A binding site crowded with charges of both signs is a hard place to settle. A binder has to pay for stripping water from those groups, pair with the acids without being repelled by the bases, and find some nonpolar surface between them. That is the problem posed here by a YdaS family helix-turn-helix protein from Gammaproteobacteria, and the binder facing it is a nanobody. All structures and outcomes below are model predictions, not experimental results.

Target: MPALNYKKLVKRLGGTKKASRALNVSMPSVCGWVSSKHGMSAAVAIRAERVTDGEFKAEDLCPALKLDLNNNLLVGGGNE

Starting nanobody: QVQLVESGGGLVQTGGSLRLSCAASGRTSIIDSMGWFRQAPGKEREFVSSIRLRYGLPFYANSVKGRFTISRDNAKNTVYLQMNSLKAEDTAVYYCAAAVGSGLSTKTESNYGYWGQGTQVTVSS

The two are predicted to dock like this:
């Protein structure tokens, strides 16, 4: 589900290398999103919304954020 | 069901600073985002700044980046717009707005369902 959004995000940021710099994550993390090996953390998803000026929404990049709407969400300081 | 009250507008010299406040009351738990729009005489109302309350995530119009800072105090249901390095072109009526529901741009005026009365900001040389 989010894998298509990750490919669009990486393209928007100018490729894997530029995306890793913009999001302050490793290149293997970016590759893992694009190849569907793992999802994006809440902290990185929020950072992606900020650096894309709201073009990508955190809840679409990290669906777990939608499930915690009724509670105060503690957003960890994950880098990847 | 949501009321917005702006304060902090006034007259200030070029290069000066001003801080706007917007207090929300009523059913504030439904608010996703709050923002500021402004309208100068003879011009269309334009986006200035917004903040997603859940994440404290701010957005800015290009014309104000680096000069204006939006912030929130969720305990007081209040957002602030700190306006520094003011210019004559910043002269306008500033409106606070609130949007319910997520998934839409916080920069688009039509996504905001609740509006304050507006506060005048005048920047003179």
């Amino acid at each position: 589900m989010p894998a298509l959004n990750y490919k669009k995000l990486v393209k928007r940021l100018g490729g894997t290398k530029k995306a890793s710099r913009a999001l302050n994550v490793s290149m293997p993390s970016v590759c893992g999103w694009v190849s569907s090996k793992h999802g994006m953390s809440a902290a990185v998803a929020i950072r992606a919304e900020r650096v894309t000026d709201g073009e990508f929404k955190a809840e679409d990049l990290c669906p777990a954020l939608k499930l915690d709407l009724n509670n105060n969400l503690l957003v960890g300081g994950g880098n990847e | 069901q949501v009321q917005l009250v702006e304060s902090g507008g006034g007259l200030v010299q070029t290069g000066g600073s001003l801080r706007l406040s917007c207090a929300a009351s009523g059913r504030t738990s439904i608010i996703d985002s709050m923002g500021w729009f402004r309208q100068a005489p003879g011009k269309e109302r334009e986006f200035v700044s917004s903040i997603r309350l859940r994440y404290g995530l701010p957005f800015y119009a290009n014309s104000v980046k680096g000069r204006f800072t939006i912030s929130r105090d969720n305990a007081k249901n209040t957002v602030y717009l700190q306006m520094n390095s003011l210019k004559a072109e910043d002269t306008a009526v500033y409106y606070c707005a609130a949007a319910v529901g997520s998934g839409l741009s916080t920069k688009t005026e039509s996504n905001y369902g609740y509006w304050g009365q507006g506060t005048q900001v005048t920047v003179s040389s």

Numbering runs sequentially along each chain, with no antibody scheme. At the start, the nanobody's CDR2 loop faces the target's helical Ile46, Glu49, Arg50 and Glu59, while CDR3 reaches loop residues Asp53 and Lys57. Each trial alters the baseline, the best design so far.

## Trial 1: A99Q and T106S

With A99Q and T106S in CDR3, the nanobody scores below the baseline. Neither Ala99 nor Thr106 has a lasting contact with the target, yet the variant cannot be placed with confidence. The contacts offer no explanation.

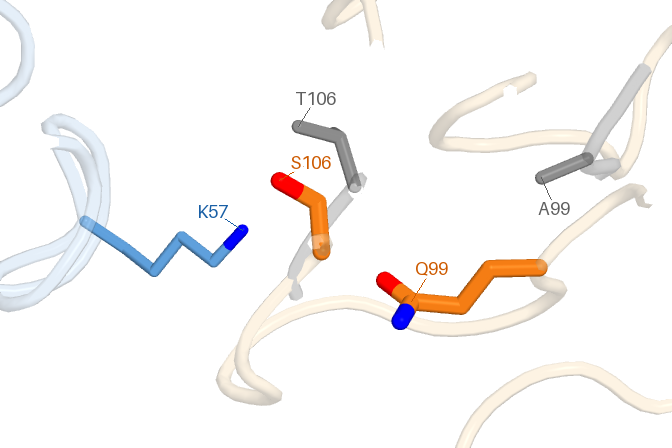
A99Q and T106S near the target's Lys57, with old side chains in gray, new ones in orange and target residues in blue. Here and below, any dashes link polar atoms that lie close in one sampled model; only those that persist from model to model count as bonds in the text.

## Trial 2: R52G and G103Q

R52G in CDR2 and G103Q in CDR3 are predicted to diminish binding sharply. The nanobody's Arg52 forms salt bridges with the target's Glu49 and Glu59, while its Gly103 only grazes target Lys57. No reliable complex emerges. Glycine cannot pair with those acids, a likely cost, though the added glutamine may also matter.

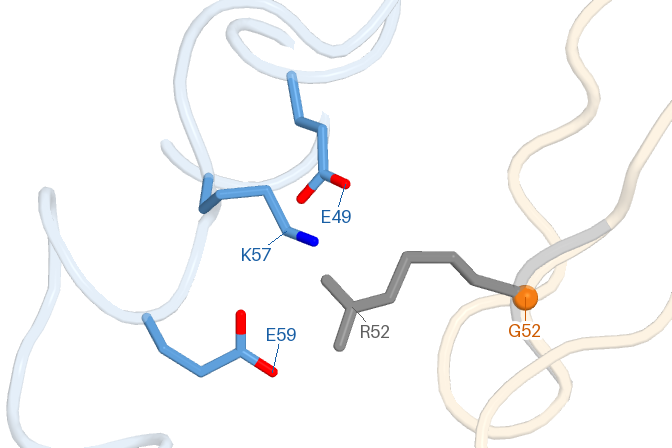
R52G overlaid on the baseline pose, with target Glu49, Lys57 and Glu59.

## Trial 3: R52K and R54N

The CDR2 substitutions R52K and R54N are expected to reduce affinity. The nanobody's Arg54 shares target Glu59 with Arg52 and hydrogen-bonds to the backbone of target Leu65. Asparagine drops that charge, and lysine lacks arginine's broad, forked head. Either could be why the variant's placement is uncertain.

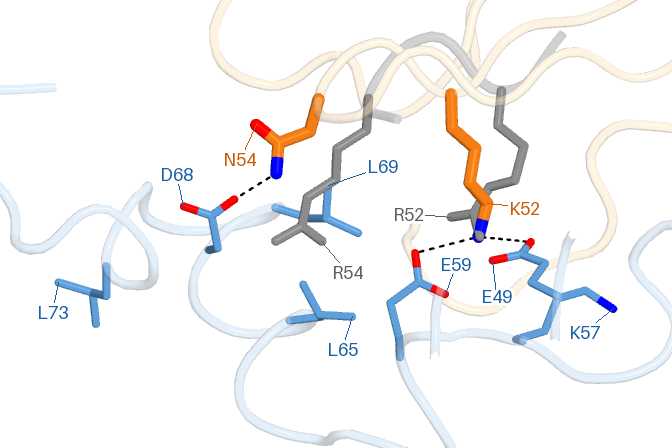
R52K and R54N among target residues including Glu49, Glu59 and Leu65.

## Trial 4: R54S and L104A

Pairing R54S in CDR2 with L104A in CDR3 gives a design that scores below the baseline. The nanobody moves, and Ser54 meets target Leu69 and offers Glu59 a hydrogen bond in place of a salt bridge. Ala104 lacks Leu104's backbone bond to target Lys57, and the nanobody's Tyr55 loses its bond to Glu59. A new salt bridge from its Asp32 to Lys57 apparently does not make up the difference.

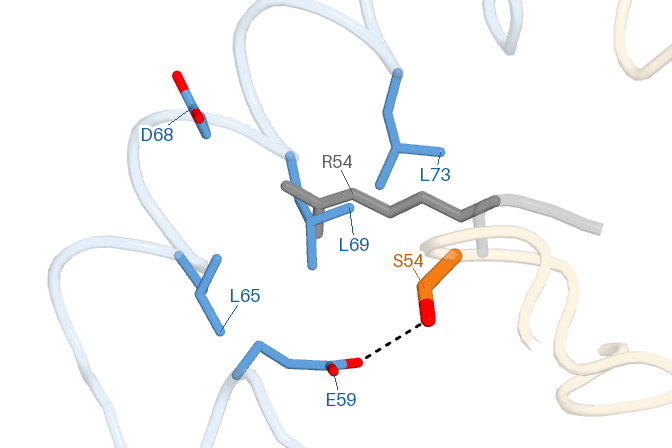
R54S beside target Glu59, Leu65 and Leu69.

## Trial 5: Y55L and F59W

Y55L and F59W, both in CDR2, are predicted to boost binding and become part of the baseline. The nanobody's Trp59 covers target Glu49, Asp53 and Gly54 as phenylalanine did, but also lies against Arg50 and hydrogen-bonds to its backbone, something an indole NH can do and a phenyl ring cannot. Leu55 gives up tyrosine's contacts with target Ile46, Ala58, Glu59 and Leu65 and rests on Leu69.

The nanobody also resettles: its Asp32 pairs with target Lys57, its Arg54 trades the bond to target Leu65 for one to Asn70, and its Leu104 lets go of Lys57. With so much changing, neither substitution can take sole credit.

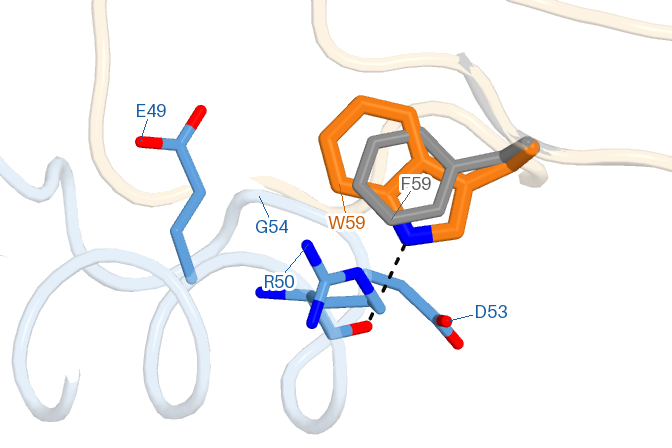
F59W with target Glu49, Arg50, Asp53 and Gly54, the old binder overlaid on the new pose.

## Trial 6: D32G and R52K

Combining D32G in CDR1 with R52K in CDR2 is expected to reduce affinity greatly. No dependable binding mode remains. Glycine removes the salt bridge to target Lys57, and lysine may span the target's Glu49 and Glu59 less well than arginine.

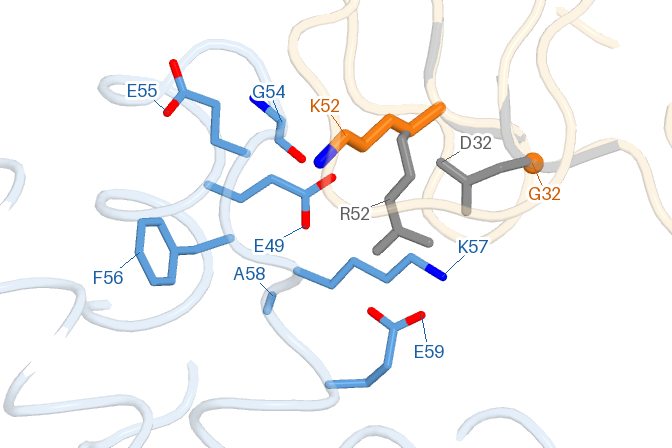
D32G and R52K overlaid on the baseline pose, near target Glu49, Lys57 and Glu59.

## Trial 7: W59Y and L104N

A variant carrying W59Y in CDR2 and L104N in CDR3 scores below the baseline. Tyr59 hydrogen-bonds to target Glu49 but loses tryptophan's hold on Arg50. Asn104 gains a backbone bond to target Lys57, while the nanobody shifts and breaks the bridge between its Asp32 and that lysine. The new polar contacts seem a poor exchange.

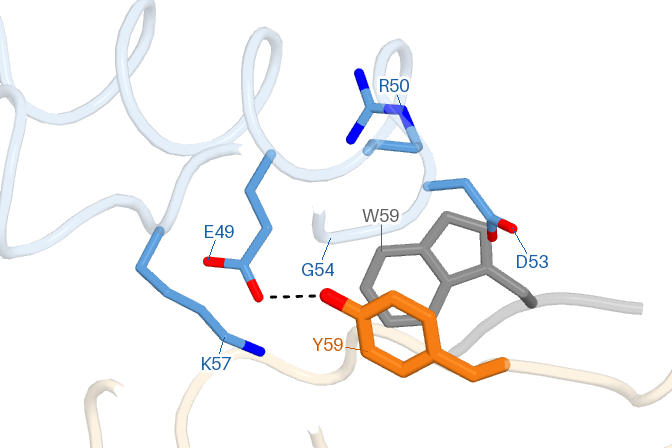
W59Y against target Glu49, Arg50, Asp53 and Gly54.

## Trial 8: L57I and W59F

L57I and W59F in CDR2 are predicted to diminish binding. Ile57 touches the same target residues as leucine: Ile46, Glu49 and Arg50. Phe59, however, loses both the packing and the hydrogen bond at target Arg50, and the repositioned nanobody again forfeits its Asp32 salt bridge. This suggests that tryptophan contributed to the gain in trial 5.

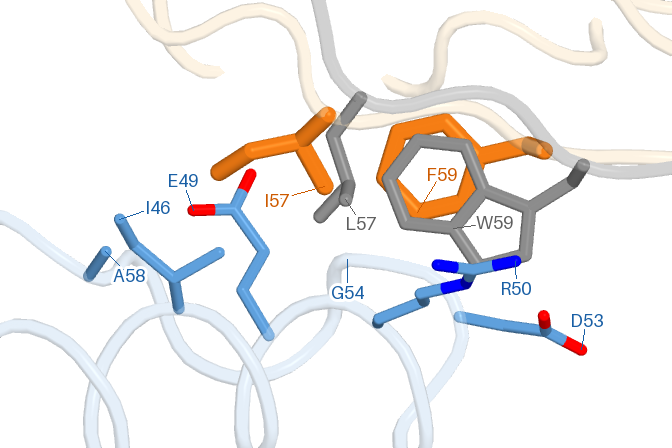
L57I and W59F beside target Ile46, Glu49, Arg50 and Asp53.

## Trial 9: R52V and L53I

With the neighboring CDR2 substitutions R52V and L53I, the design scores far below the baseline. The model finds no convincing complex. The nanobody's Leu53 has no regular contact to lose, so suspicion falls on valine, which is short, uncharged and unable to pair with target Glu49 or Glu59.

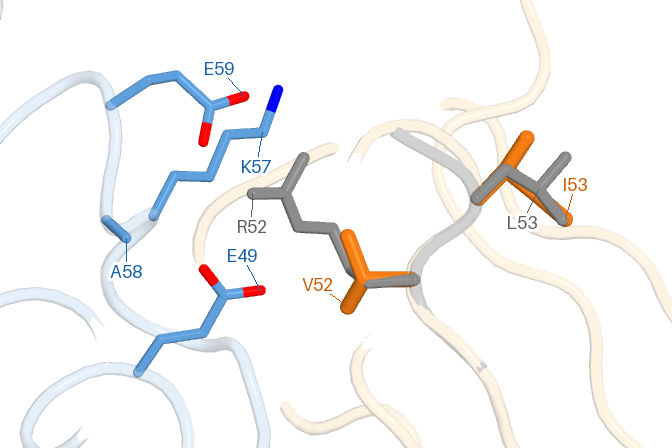
R52V and L53I overlaid on the baseline pose, with target Glu49, Lys57 and Glu59.

## Trial 10: L53I and L104F

L53I in CDR2 and L104F in CDR3 leave predicted binding about the same, and the baseline stands. Ile53 stays clear of the target, and Phe104, like leucine, only brushes its Asp53, Gly54 and Glu55. That L53I is tolerated here points further toward R52V as the trouble in trial 9.

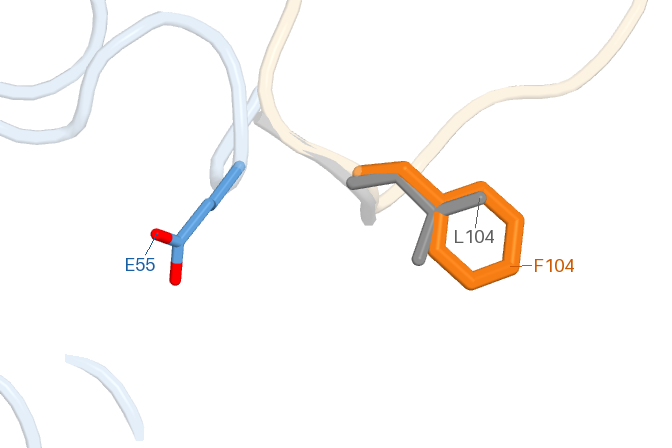
L104F near target Glu55.

## Trial 11: G103I and S105P

In CDR3, G103I and S105P are expected to reduce affinity substantially. The original residues merely skim the target's loop from Asp53 to Glu55, yet the variant has no well-defined placement. Isoleucine and proline both restrict the backbone and might distort CDR3, but the contacts alone do not explain the drop.

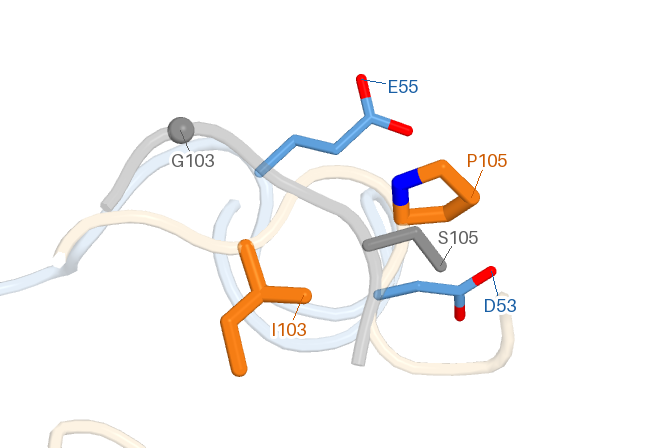
G103I and S105P overlaid on the baseline pose, by target Asp53 and Glu55.

## Trial 12: D32T and E109P

D32T in CDR1 and E109P in CDR3 score above the baseline, and both carry forward. Thr32 gives up the salt bridge to target Lys57, and the nanobody's position 109 stays off the target before and after. Contacts cannot account for this gain. Proline may steady CDR3, or shedding negative charge may suit an acid-rich site.

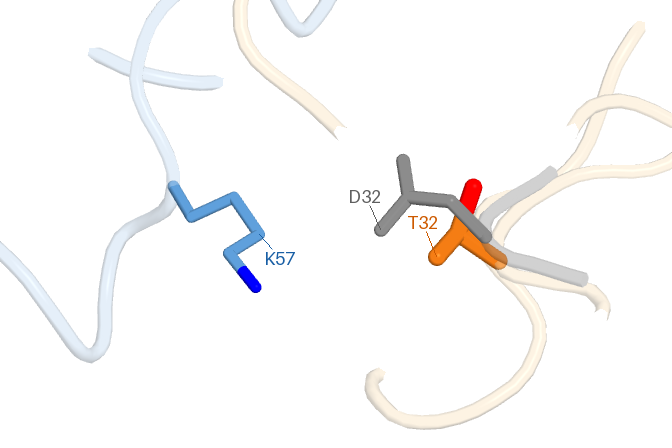
D32T beside target Lys57.

## Trial 13: R52I and L104Y

Predicted binding is greatly diminished by R52I in CDR2 with L104Y in CDR3. The variant cannot be positioned reliably. Isoleucine offers no charge to target Glu49 and Glu59. Since the nanobody's peripheral position 104 has already accepted an aromatic ring, losing arginine is the likelier cause.

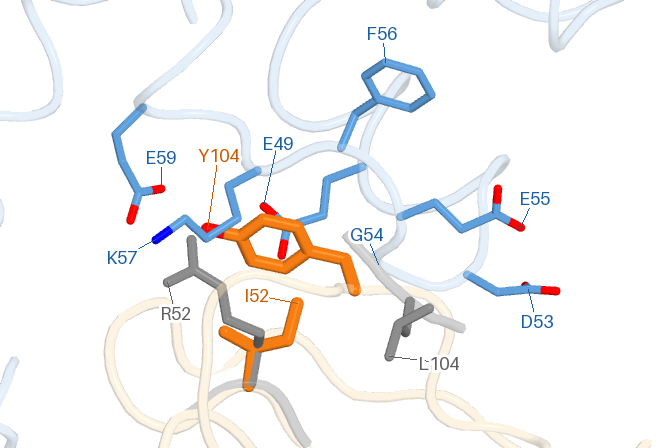
R52I and L104Y overlaid on the baseline pose, near target Glu49, Asp53, Glu55 and Glu59.

## Trial 14: R54Y and L57G

The CDR2 pair R54Y and L57G scores far below the baseline. At this stage the nanobody's Arg54 rests on target Leu69 and hydrogen-bonds to Asn70, while its Leu57 lies across Glu49 and Arg50. Tyrosine removes a charge and glycine removes a packing surface, and either might explain why no clear complex is predicted.

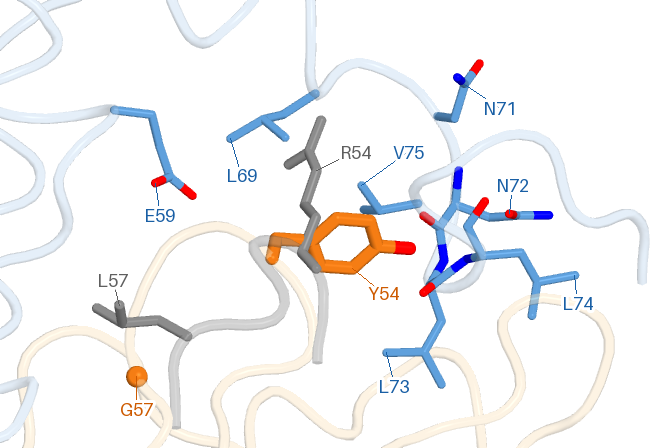
R54Y and L57G overlaid on the baseline pose, with target residues including Glu59 and Leu69.

## Trial 15: W59N and G103S

W59N in CDR2 plus G103S in CDR3 is expected to reduce affinity steeply. The binding mode becomes uncertain. Asparagine can donate a hydrogen bond but is too small to cover target Glu49, Arg50, Asp53 and Gly54 as tryptophan does. Losing the flexible glycine beside the target's loop may add to the cost.

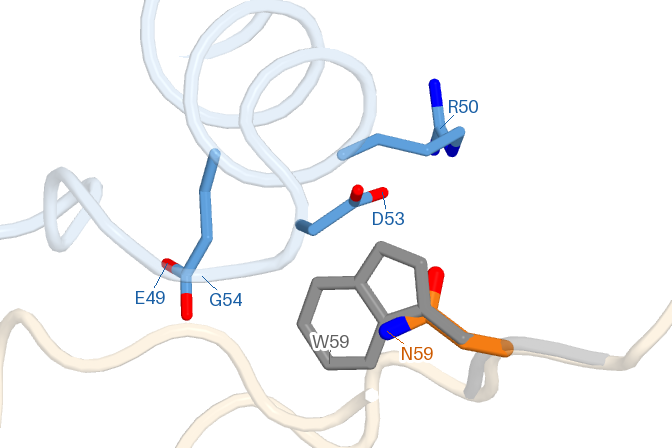
W59N overlaid on the baseline pose, with target Glu49, Arg50, Asp53 and Gly54.

## Trial 16: T28V and R52S

T28V in CDR1 and R52S in CDR2 are predicted to diminish binding. The nanobody's position 28 remains out of contact, while Ser52 replaces the salt bridges with a hydrogen bond to target Glu49. The nanobody readjusts, bonding its Ser33 to target Lys57 and its Gly103 backbone to that of Glu55. These additions may soften the loss of arginine.

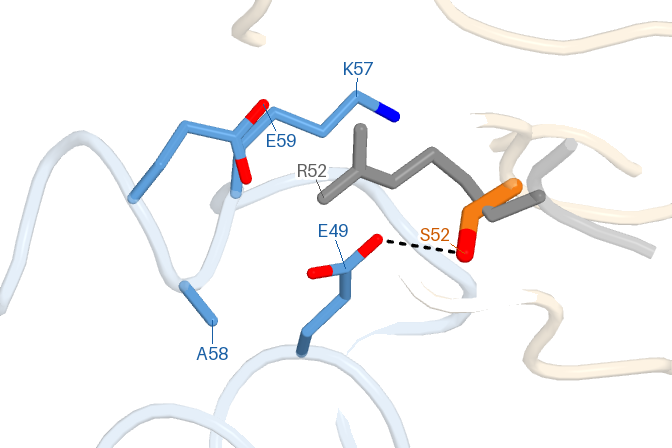
R52S with target Glu49, Lys57 and Glu59.

## Trial 17: L57F and S105H

Introducing L57F in CDR2 and S105H in CDR3 leaves the design scoring far below the baseline. Its placement is unreliable. Rigid rings may fit poorly where leucine lies against target Glu49 and Arg50, or where serine skims Asp53 and Glu55.

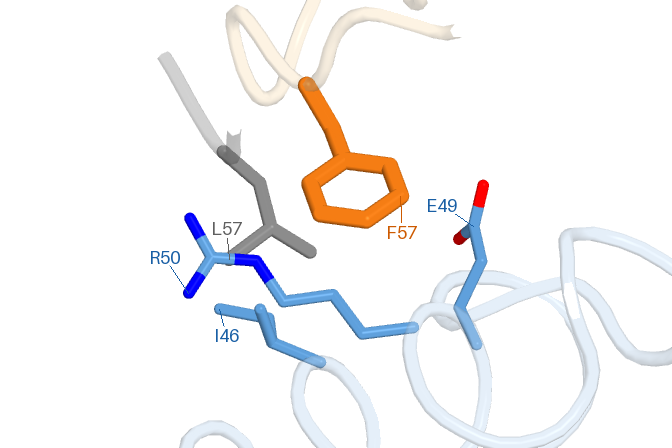
L57F beside target Ile46, Glu49 and Arg50.

## Trial 18: T32D and A99K

T32D in CDR1 and A99K in CDR3 are expected to enhance affinity, and both enter the baseline. The restored Asp32 renews its salt bridge with target Lys57, and the nanobody's Thr106 now nestles against Asp53. Lys99, like alanine, makes no persistent contact, though its charge offsets the returning acid. The salt bridge is a plausible contributor, but trial 12 improved while losing it.

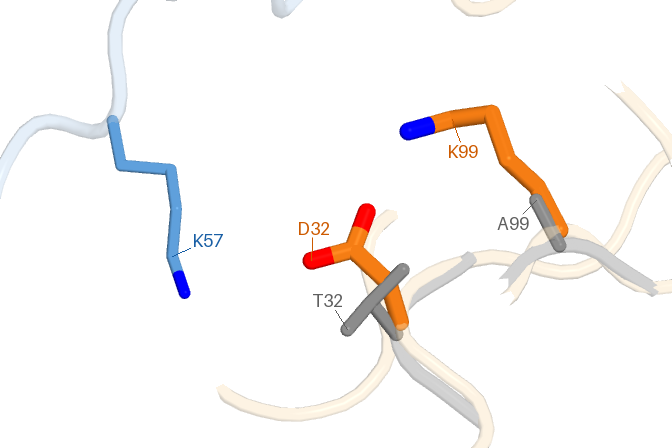
T32D and A99K near target Lys57, the old binder overlaid on the new pose.

## Trial 19: R52W and G56M

R52W and G56M in CDR2 are predicted to diminish binding severely. No credible complex results. Tryptophan brings bulk without the charge that paired with target Glu49 and Glu59, and replacing the nanobody's noncontacting Gly56 could strain the loop.

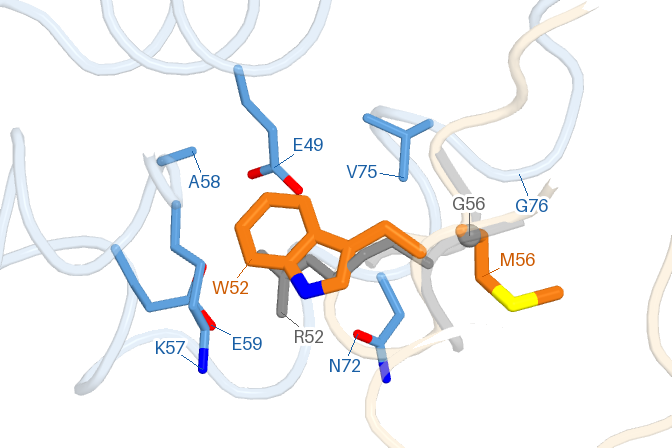
R52W and G56M overlaid on the baseline pose, near target Glu49, Lys57 and Glu59.

## What the predictions favor

The best design comes from trial 18 and differs from the start by Y55L, F59W, A99K and E109P. It scores far above the starting nanobody, with moderate confidence in its predicted interface.

Final nanobody: QVQLVESGGGLVQTGGSLRLSCAASGRTSIIDSMGWFRQAPGKEREFVSSIRLRLGLPWYANSVKGRFTISRDNAKNTVYLQMNSLKAEDTAVYYCAAKVGSGLSTKTPSNYGYWGQGTQVTVSS

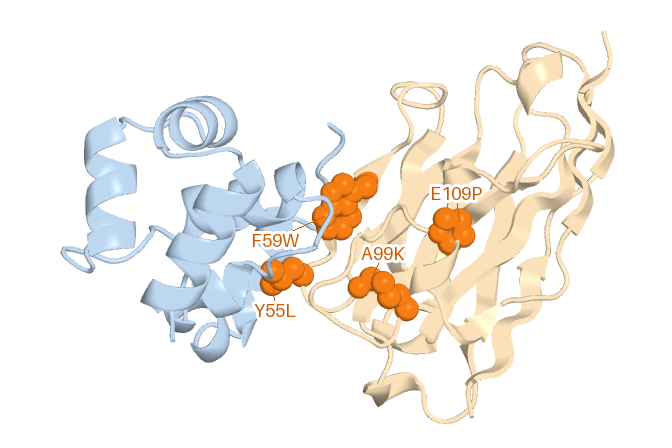
The whole final complex, with the target in pale blue, the binder in pale orange and side chains that differ from the start as orange spheres.

The predictions favor arginine at nanobody position 52, bridging the target's Glu49 and Glu59, with Arg54 also serving Glu59. Every variant lacking Arg52 fares worse, even with lysine, although each carries a second substitution. Next to these charges, the target's helix appears to prefer nanobody Leu57 across Glu49 and Arg50, and Trp59 for its broad ring and its bond to the Arg50 backbone. At the edges, nanobody Thr106 and Lys107 hold target Asp53, while Ser102 and the apparently optional Asp32 meet Lys57.

The changes to avoid, on these predictions, are replacing either arginine, shrinking Trp59, swapping Leu57 for glycine or a ring, and adding bulk or rigidity at Gly103 and Ser105. Nanobody positions 53 and 104 look more forgiving of hydrophobic swaps.